Shaping a minibinder against an HTH hxlR-type domain-containing protein

The binder covered a mixed surface on its target, an HTH hxlR-type domain-containing protein: a hydrophobic patch, a positively charged loop and a helix bearing both charges. The structures and binding outcomes described here all came from computation, and none was measured.

Target sequence: MRDETTGRREEATDVGATGGQGAMCTAPEAGITRVFAMLGKRWTGLIIAALMNGPGHFAELRRAVPGISERMLSDRLSELAALDLVVREVDAGPPLRVGYRLTGAGLALRPAMVELTRWADAHLPESAARCPGEFRD

Starting binder, 64 residues: SAKERLVSILKSVHADMARQFEEFLRRIRRRGGRLTREEEDRAENFREDLAFQRELIYLIANAS

Predicted complex (target, then binder):
Amino acid sequence: MRDETTGRREEATDVGATGGQGAMCTAPEAGITRVFAMLGKRWTGLIIAALMNGPGHFAELRRAVPGISERMLSDRLSELAALDLVVREVDAGPPLRVGYRLTGAGLALRPAMVELTRWADAHLPESAARCPGEFRD
Amino acid sequence: SAKERLVSILKSVHADMARQFEEFLRRIRRRGGRLTREEEDRAENFREDLAFQRELIYLIANAS
């Protein structure tokens, strides 16, 4: 078990050889904070969920995320591409189309998203999800 | 608790984005003039994200 005691290799000064069981390193919440800096932007989780069903063209994604504006969808896709979670691909054909798909890093979020959905189904009120329903409807 | 820790993380993310929005608005005020279309869109994105984060914090703080 690597991460269970006092010492960390990230400049941690009090992590021992038994790892950091319960002990913290220099930036203990950096990873989870970065996750919620991304997922705490409106629409981002829904766009990722839509792309987990496969690649999609812009219009298809917009339909899959009801209520999102074209500009917001474009902004979120650009942000996700900058994080290397989404890749923009040009489909050469009449008409020329822009498609989007998850990278391997983006697909690696699937197990976490499934567990978050299960937790939400068990613990959060359903009335707040009137419109999106992409995990339910 | 894990719930309290998650709420704390979300509040930190929210506070940081609120500070970024205030800095964004302050730069516009210093420059003067009207917001560009891109600045209006960015302000809308900030408002939507901040409202979403408050909703998330409320829901998780009140989870069973």

The binder's first helix lay against target Ile32, Thr33, Phe36, Ala37 and Lys41. Its second ran from target Arg71 and Arg76, across the Gly40 to Trp43 loop, to Trp119 and Leu124. Each trial changed the binder and was compared with the baseline, meaning the best design up to that point.

1. The change p.Ile9Val was predicted to be advantageous. Isoleucine had rested against target Ile32 and Thr33, whereas valine touched Ile32 and Phe36, and binder Leu6 now reached target Trp119. Removing one carbon may have let the helix settle better on the hydrophobic patch. This design became the baseline.

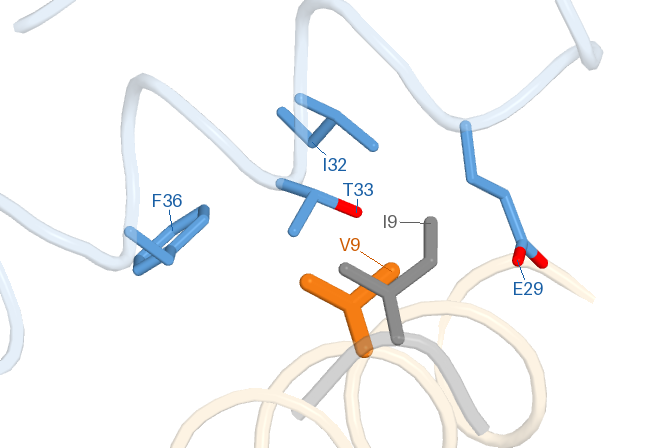
The p.Ile9Val site, with the old side chain in gray, the new one in orange, and target Glu29, Ile32, Thr33 and Phe36 in blue. Dashes in these pictures mark polar contacts in a single prediction; the description keeps to bonds found in a majority of the models.

2. With p.Asn45Asp, predicted binding was weaker. Asparagine had hydrogen-bonded to target Arg71 and Asp75. Aspartate kept the contact with target Met72 and formed a salt bridge to Arg71, but put a negative charge beside Asp75, while binder Glu48 lost its hydrogen bond to target Trp43. Those costs apparently outweighed the new bridge in this setting, and Asn45 stayed.

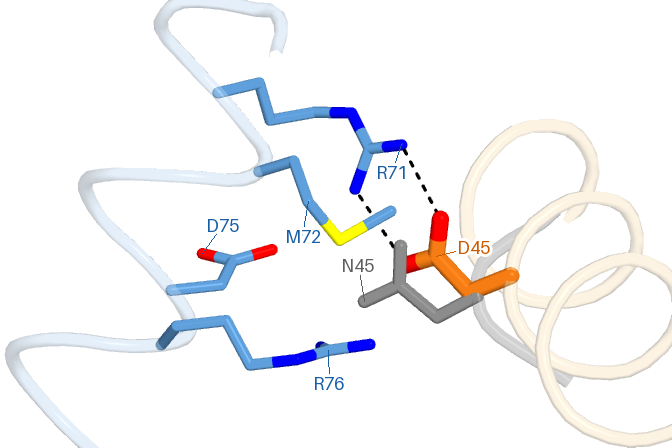
The p.Asn45Asp change beside target Arg71, Met72, Asp75 and Arg76.

3. By the model, p.Asp49Asn made the design less likely to bind. Both side chains lay against target Lys41 and hydrogen-bonded to the backbone of target Arg42, but the salt bridge to target Arg76 became a hydrogen bond. Binder Asn45 also traded its bond to target Asp75 for one to Arg76. Losing the charge pair probably had a cost on this baseline, which kept Asp49.

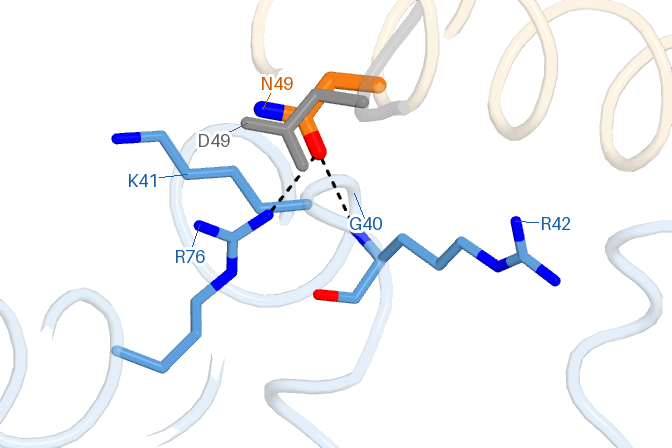
The p.Asp49Asn change among target Gly40, Lys41, Arg42 and Arg76.

4. Predicted binding became much weaker with p.Phe52Met. The phenyl ring had covered target Gly40, Lys41 and Arg42, and with methionine the binder could not be placed reliably. A flat, rigid ring plausibly suited the exposed backbone around a glycine better than a flexible chain did. Phe52 was retained.

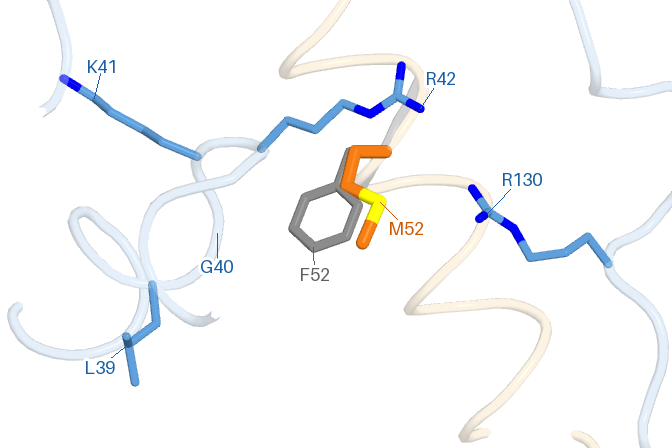
The p.Phe52Met variant overlaid on the earlier design's pose, near target Leu39, Gly40, Lys41, Arg42 and Arg130.

5. Together, p.Ser8Ala, p.Met17Phe and p.Glu44Arg were predicted to be damaging. Position 8 had no lasting contact in either form, and phenylalanine touched target Lys41 as methionine had. Arginine at 44 gave up the glutamate's salt bridge to target Arg71, and binder Leu6 came off target Trp119. The charge reversal was a reasonable suspect, though it was not tested alone. None of the three was kept.

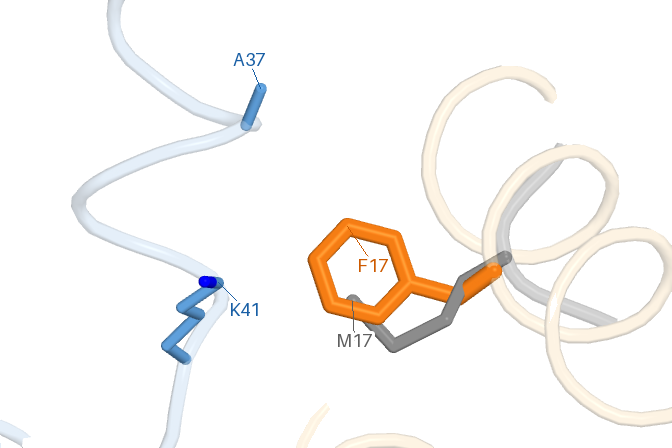
The p.Met17Phe change next to target Ala37 and Lys41.

6. The p.Phe52Tyr variant was less likely to bind, by the model. Tyrosine covered the same target residues, Gly40, Lys41 and Arg42, so the contacts did not explain the decline. Its hydroxyl may have been awkward to accommodate against the loop. The baseline kept phenylalanine.

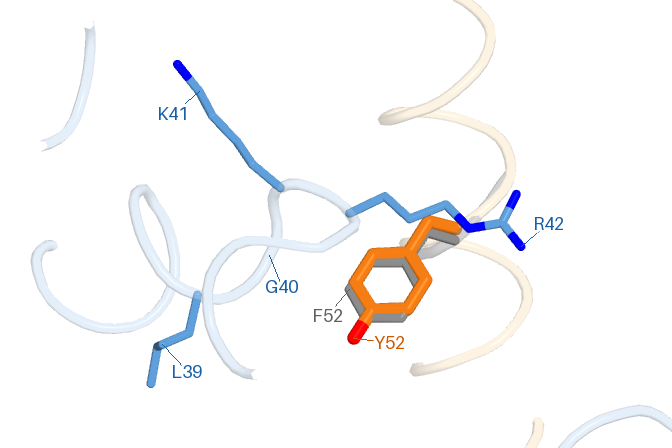
The p.Phe52Tyr change against target Leu39, Gly40, Lys41 and Arg42.

7. Combining p.Met17Trp, p.Glu48Asp and p.Glu55Asn gave far weaker predicted binding. In the baseline, Met17 touched target Lys41, Glu55 had no regular partner, and Glu48 formed a salt bridge to target Arg42, hydrogen-bonded to Trp43 and lay against Met72. The variant had no dependable bound structure and was dropped. Aspartate may have been too short, or tryptophan too bulky.

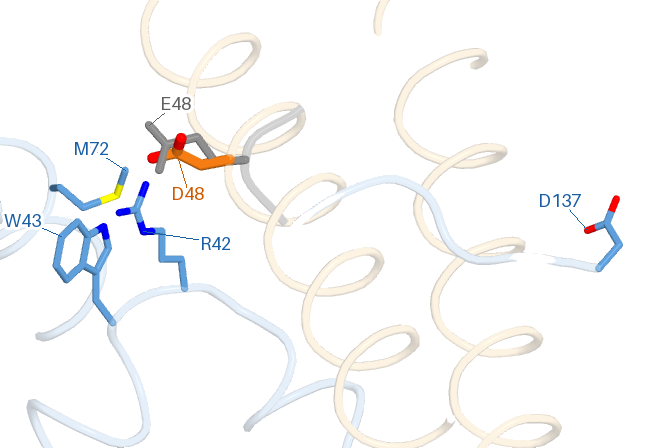
The p.Glu48Asp change with target Arg42, Trp43, Met72 and Asp137.

8. The set p.Glu44Trp, p.Glu48Asn and p.Phe52Gly was predicted to be severely damaging. It removed the acids paired with target Arg71 and Arg42 as well as the ring over the loop, and the model found no convincing placement. Glycine also tends to destabilize helices, so there were several possible causes. The baseline stood.

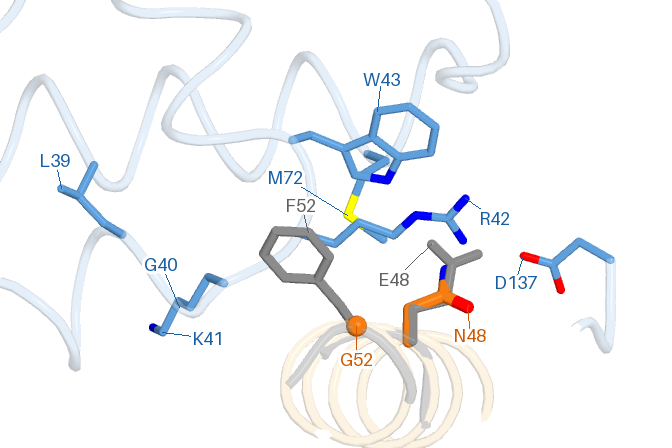
The p.Glu48Asn and p.Phe52Gly changes overlaid on the earlier design's pose, near target Leu39 to Trp43 and Met72.

9. A design carrying p.Asp41Glu, p.Glu48Tyr and p.Leu59Asn was far less likely to bind, by the model. Binder Asp41 had paired with target Arg71, Glu48 with target Arg42 and Trp43, and Leu59 had rested on target Leu124. The new contacts could not be read because the binder's position was uncertain. Losing both an acid and a hydrophobic contact could account for the result, and the set was discarded.

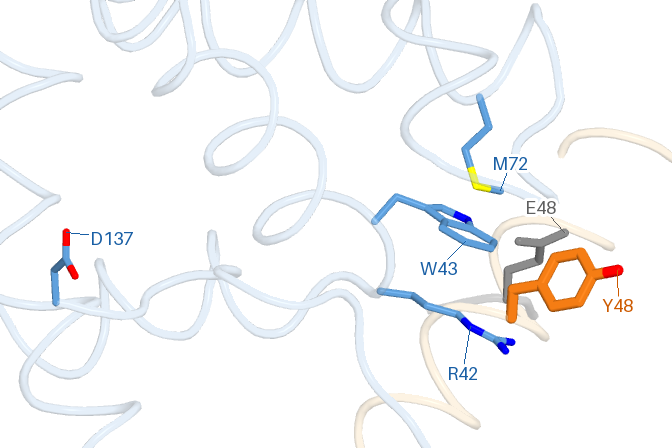
The p.Glu48Tyr change with target Arg42, Trp43, Met72 and Asp137.

10. Predicted binding was much weaker after p.Asp41Lys, p.Glu48Arg and p.Phe52Glu. The binder sat differently, with none of the new side chains consistently touching the target. Positive charges had replaced the acids facing target Arg71 and Arg42, so repulsion probably compounded the loss of the ring. Nothing was carried forward.

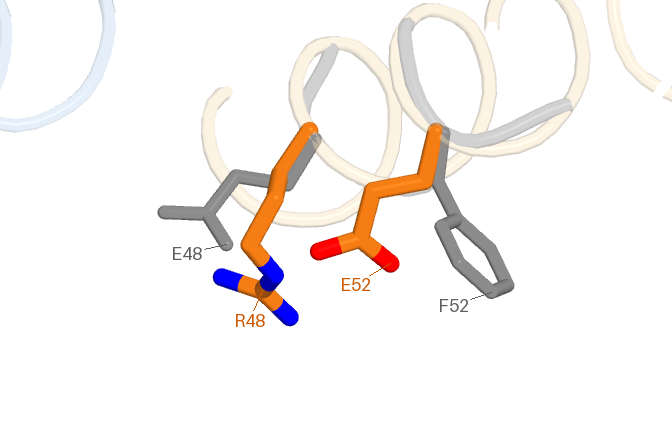
The p.Phe52Glu and p.Glu48Arg changes, with the old binder overlaid on the new pose and no target residue near enough to draw.

11. The changes p.Asp41His, p.Glu48Lys and p.Leu59Phe were predicted to be highly damaging. The acidic partners of target Arg71 and Arg42 were again removed, and a larger side chain replaced the leucine on target Leu124. No trustworthy complex emerged, and the baseline was kept. Lysine facing a basic loop was a likely liability, although position 48 was never changed on its own.

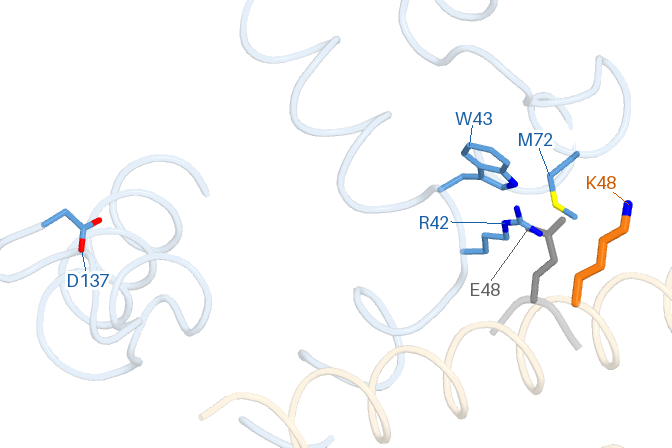
The p.Glu48Lys change with target Arg42, Trp43, Met72 and Asp137.

12. The single change p.Leu10Val was predicted to be tolerated, with about the same outcome as the baseline. Valine preserved the contact with target Phe36, while binder Ala63 took over from Leu6 at target Trp119. Either aliphatic side chain seemed adequate, and with no gain to keep, Leu10 stayed.

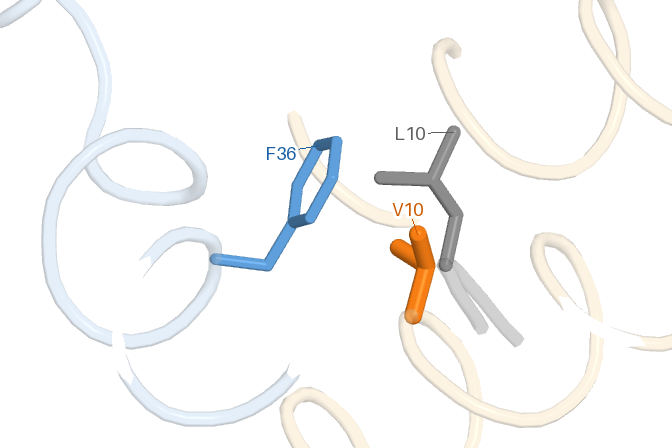
The p.Leu10Val change beside target Phe36.

13. With p.Arg37Glu, p.Asp41Phe and p.Asp49Asn, predicted binding was stronger. Binder Glu37 only grazed target Arg71, where the arginine had made no lasting contact. Phe41 gave up the aspartate's salt bridge but spread across target Arg71, Met72 and Asp75, and binder Glu38 now paired with Arg71. Asn49 kept the loop contacts and, along with Asn45, hydrogen-bonded to target Arg76, while binder Gln53 lost its packing against target Gly40. Because p.Asp49Asn alone had been unfavorable, the benefit presumably came from the other changes or from the combination. One reading was that the ring buried more surface while a neighboring acid took over the charge pairing. All three entered the new baseline, alongside Val9.

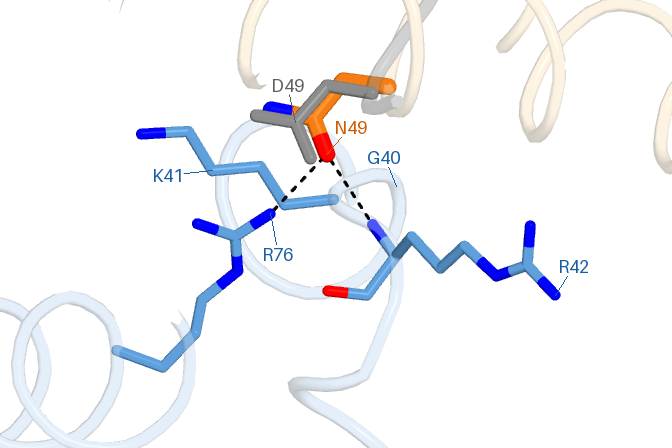
The p.Asp49Asn change with target Gly40, Lys41, Arg42 and Arg76.

14. By the model, p.Glu44Gln left the design about as likely to bind. In this baseline Glu44 no longer had a steady partner, and glutamine found none, which may be why the charge mattered little. Binder Ile60 replaced Leu6 against target Trp119. The change was not adopted.

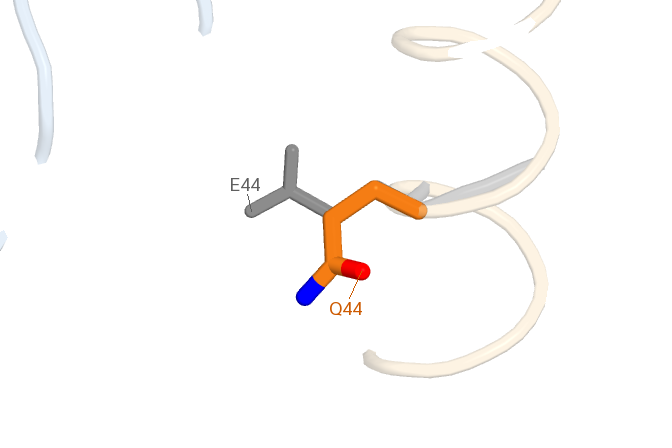
The p.Glu44Gln change, with the old binder overlaid on the new pose and no target residue within drawing range.

15. Predicted binding was essentially unchanged by p.Asn45Asp, p.Leu56Met and p.Ile60Val. Asp45 turned a hydrogen bond with target Arg76 into a salt bridge but sat near target Asp75. Met56 brushed target Leu39 and Gly40, where leucine had no regular contact, and Val60 only skimmed target Trp119 and Leu124, whereas isoleucine had rested on Leu124. Binder Glu48 exchanged its bond to target Trp43 for a bridge to target Arg42, and Gln53 again lay against target Gly40. Gains and losses seemed to cancel, so the baseline remained.

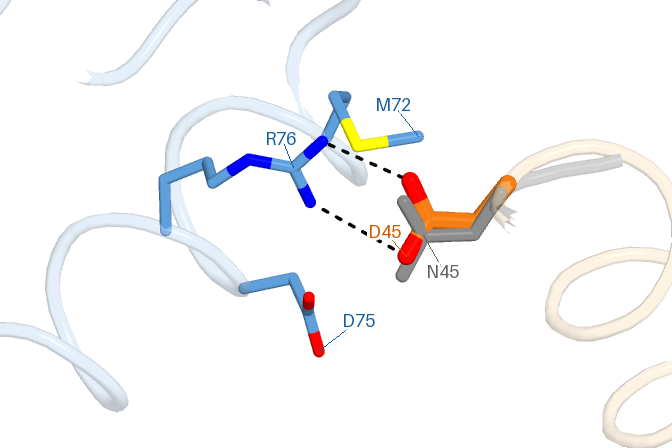
The p.Asn45Asp change near target Met72, Asp75 and Arg76, with the old binder overlaid on the new pose.

16. The combination of p.Met17Phe, p.Phe24Leu and p.Asn45Asp was predicted to be tolerated, without a clear gain. Position 17 still touched target Lys41, and position 24 stayed out of the interface. Asp45 bridged to target Arg76 but lay near target Asp75 and Glu79. Binder Ala63 reached target Trp119 and Ser64 gained a hydrogen bond to the backbone of target His123, while Glu48 lost its bond to target Trp43. This looked like another even trade, and it was not kept.

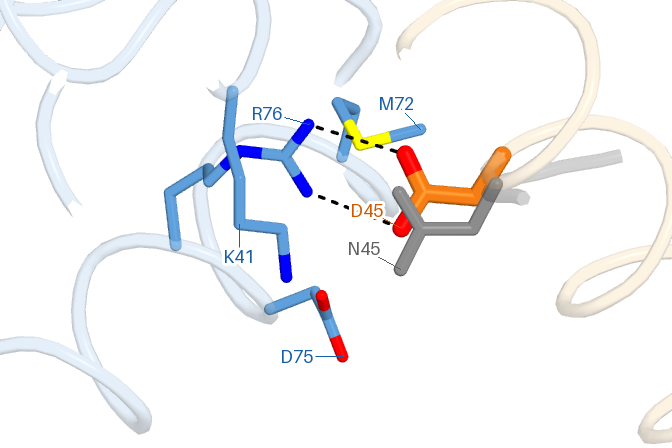
The p.Asn45Asp change among target Lys41, Met72, Asp75 and Arg76.

17. After p.Glu23Ala, p.Glu44Gln and p.Asn45Asp, predicted binding stayed about level. Positions 23 and 44 had no persistent target contact before or after. Asp45 again paired with target Arg76 close to Asp75, and binder Glu48 swapped target Trp43 for target Arg42. The Arg76 bridge, which Asp45 had not formed in trial 2, may explain why the acid was accommodated here. The baseline did not change.

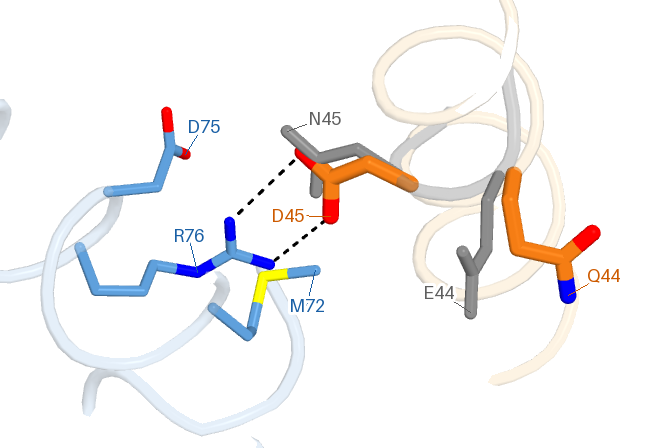
The p.Asn45Asp and p.Glu44Gln changes with target Met72, Asp75 and Arg76, the old binder overlaid on the new pose.

18. Introducing p.Phe41Leu, p.Arg42Lys and p.Phe52Tyr made the design far less likely to bind, by the model. Leu41 touched target Arg71 but lost Met72 and Asp75, and lysine did not keep the salt bridge between binder Arg42 and target Asp75. Tyr52 retained the loop contacts, while binder Glu48 lost its bond to target Trp43. Tyrosine had been unfavorable alone and probably contributed, but the shares of the three changes could not be separated. All were rejected.

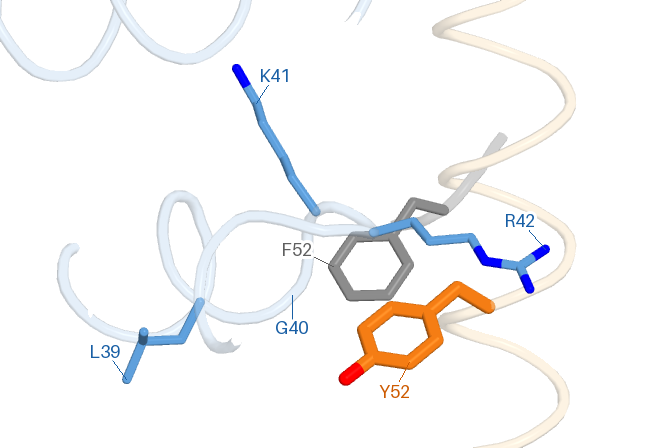
The p.Phe52Tyr change beside target Leu39, Gly40, Lys41 and Arg42.

The best design overall came from trial 13 and carried p.Ile9Val, p.Arg37Glu, p.Asp41Phe and p.Asp49Asn. Its predicted binding was far stronger than that of the starting binder, and its interface was modelled with confidence.

Final binder: SAKERLVSVLKSVHADMARQFEEFLRRIRRRGGRLTEEEEFRAENFRENLAFQRELIYLIANAS

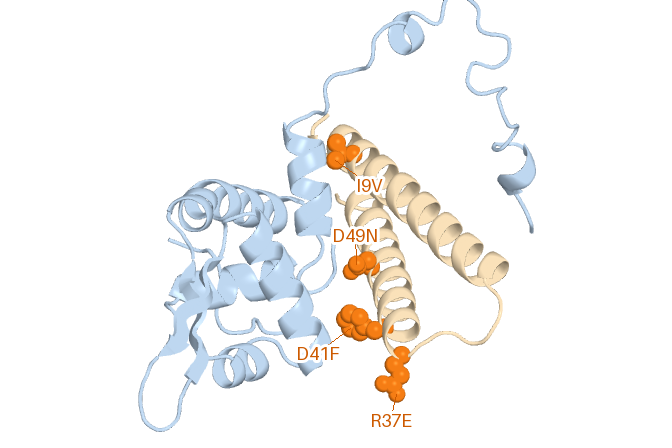
The whole final complex, with the target in pale blue, the binder in pale orange and the side chains that differ from the start as orange spheres.

On the target's hydrophobic patch around Ile32, Phe36 and Trp119, the predictions favored aliphatic side chains at binder positions 6, 9, 10 and 13, with valine preferred to isoleucine at 9 and either leucine or valine accepted at 10. Binder Leu59 and Ile60 extended that cover to target Leu124. Over the target's Gly40 to Arg42 loop, the clearest preference was for phenylalanine at 52, ahead of both tyrosine and methionine. Nearby, binder Glu48 looked worth keeping, since every design that replaced it fared far worse, though always with other changes present.

Against the target helix from Arg71 to Arg76, the predictions favored a combination: phenylalanine at binder position 41, glutamates at 37 and 38 near target Arg71, arginine at 42 opposite target Asp75, and hydrogen-bonding side chains at 45 and 49 for target Arg76. Asparagine at 49 was favored only together with Glu37 and Phe41. The predictions argued against replacing Phe52, against putting basic residues opposite the target's arginines, and against placing an acid beside target Asp75 without a compensating interaction such as the bridge to Arg76.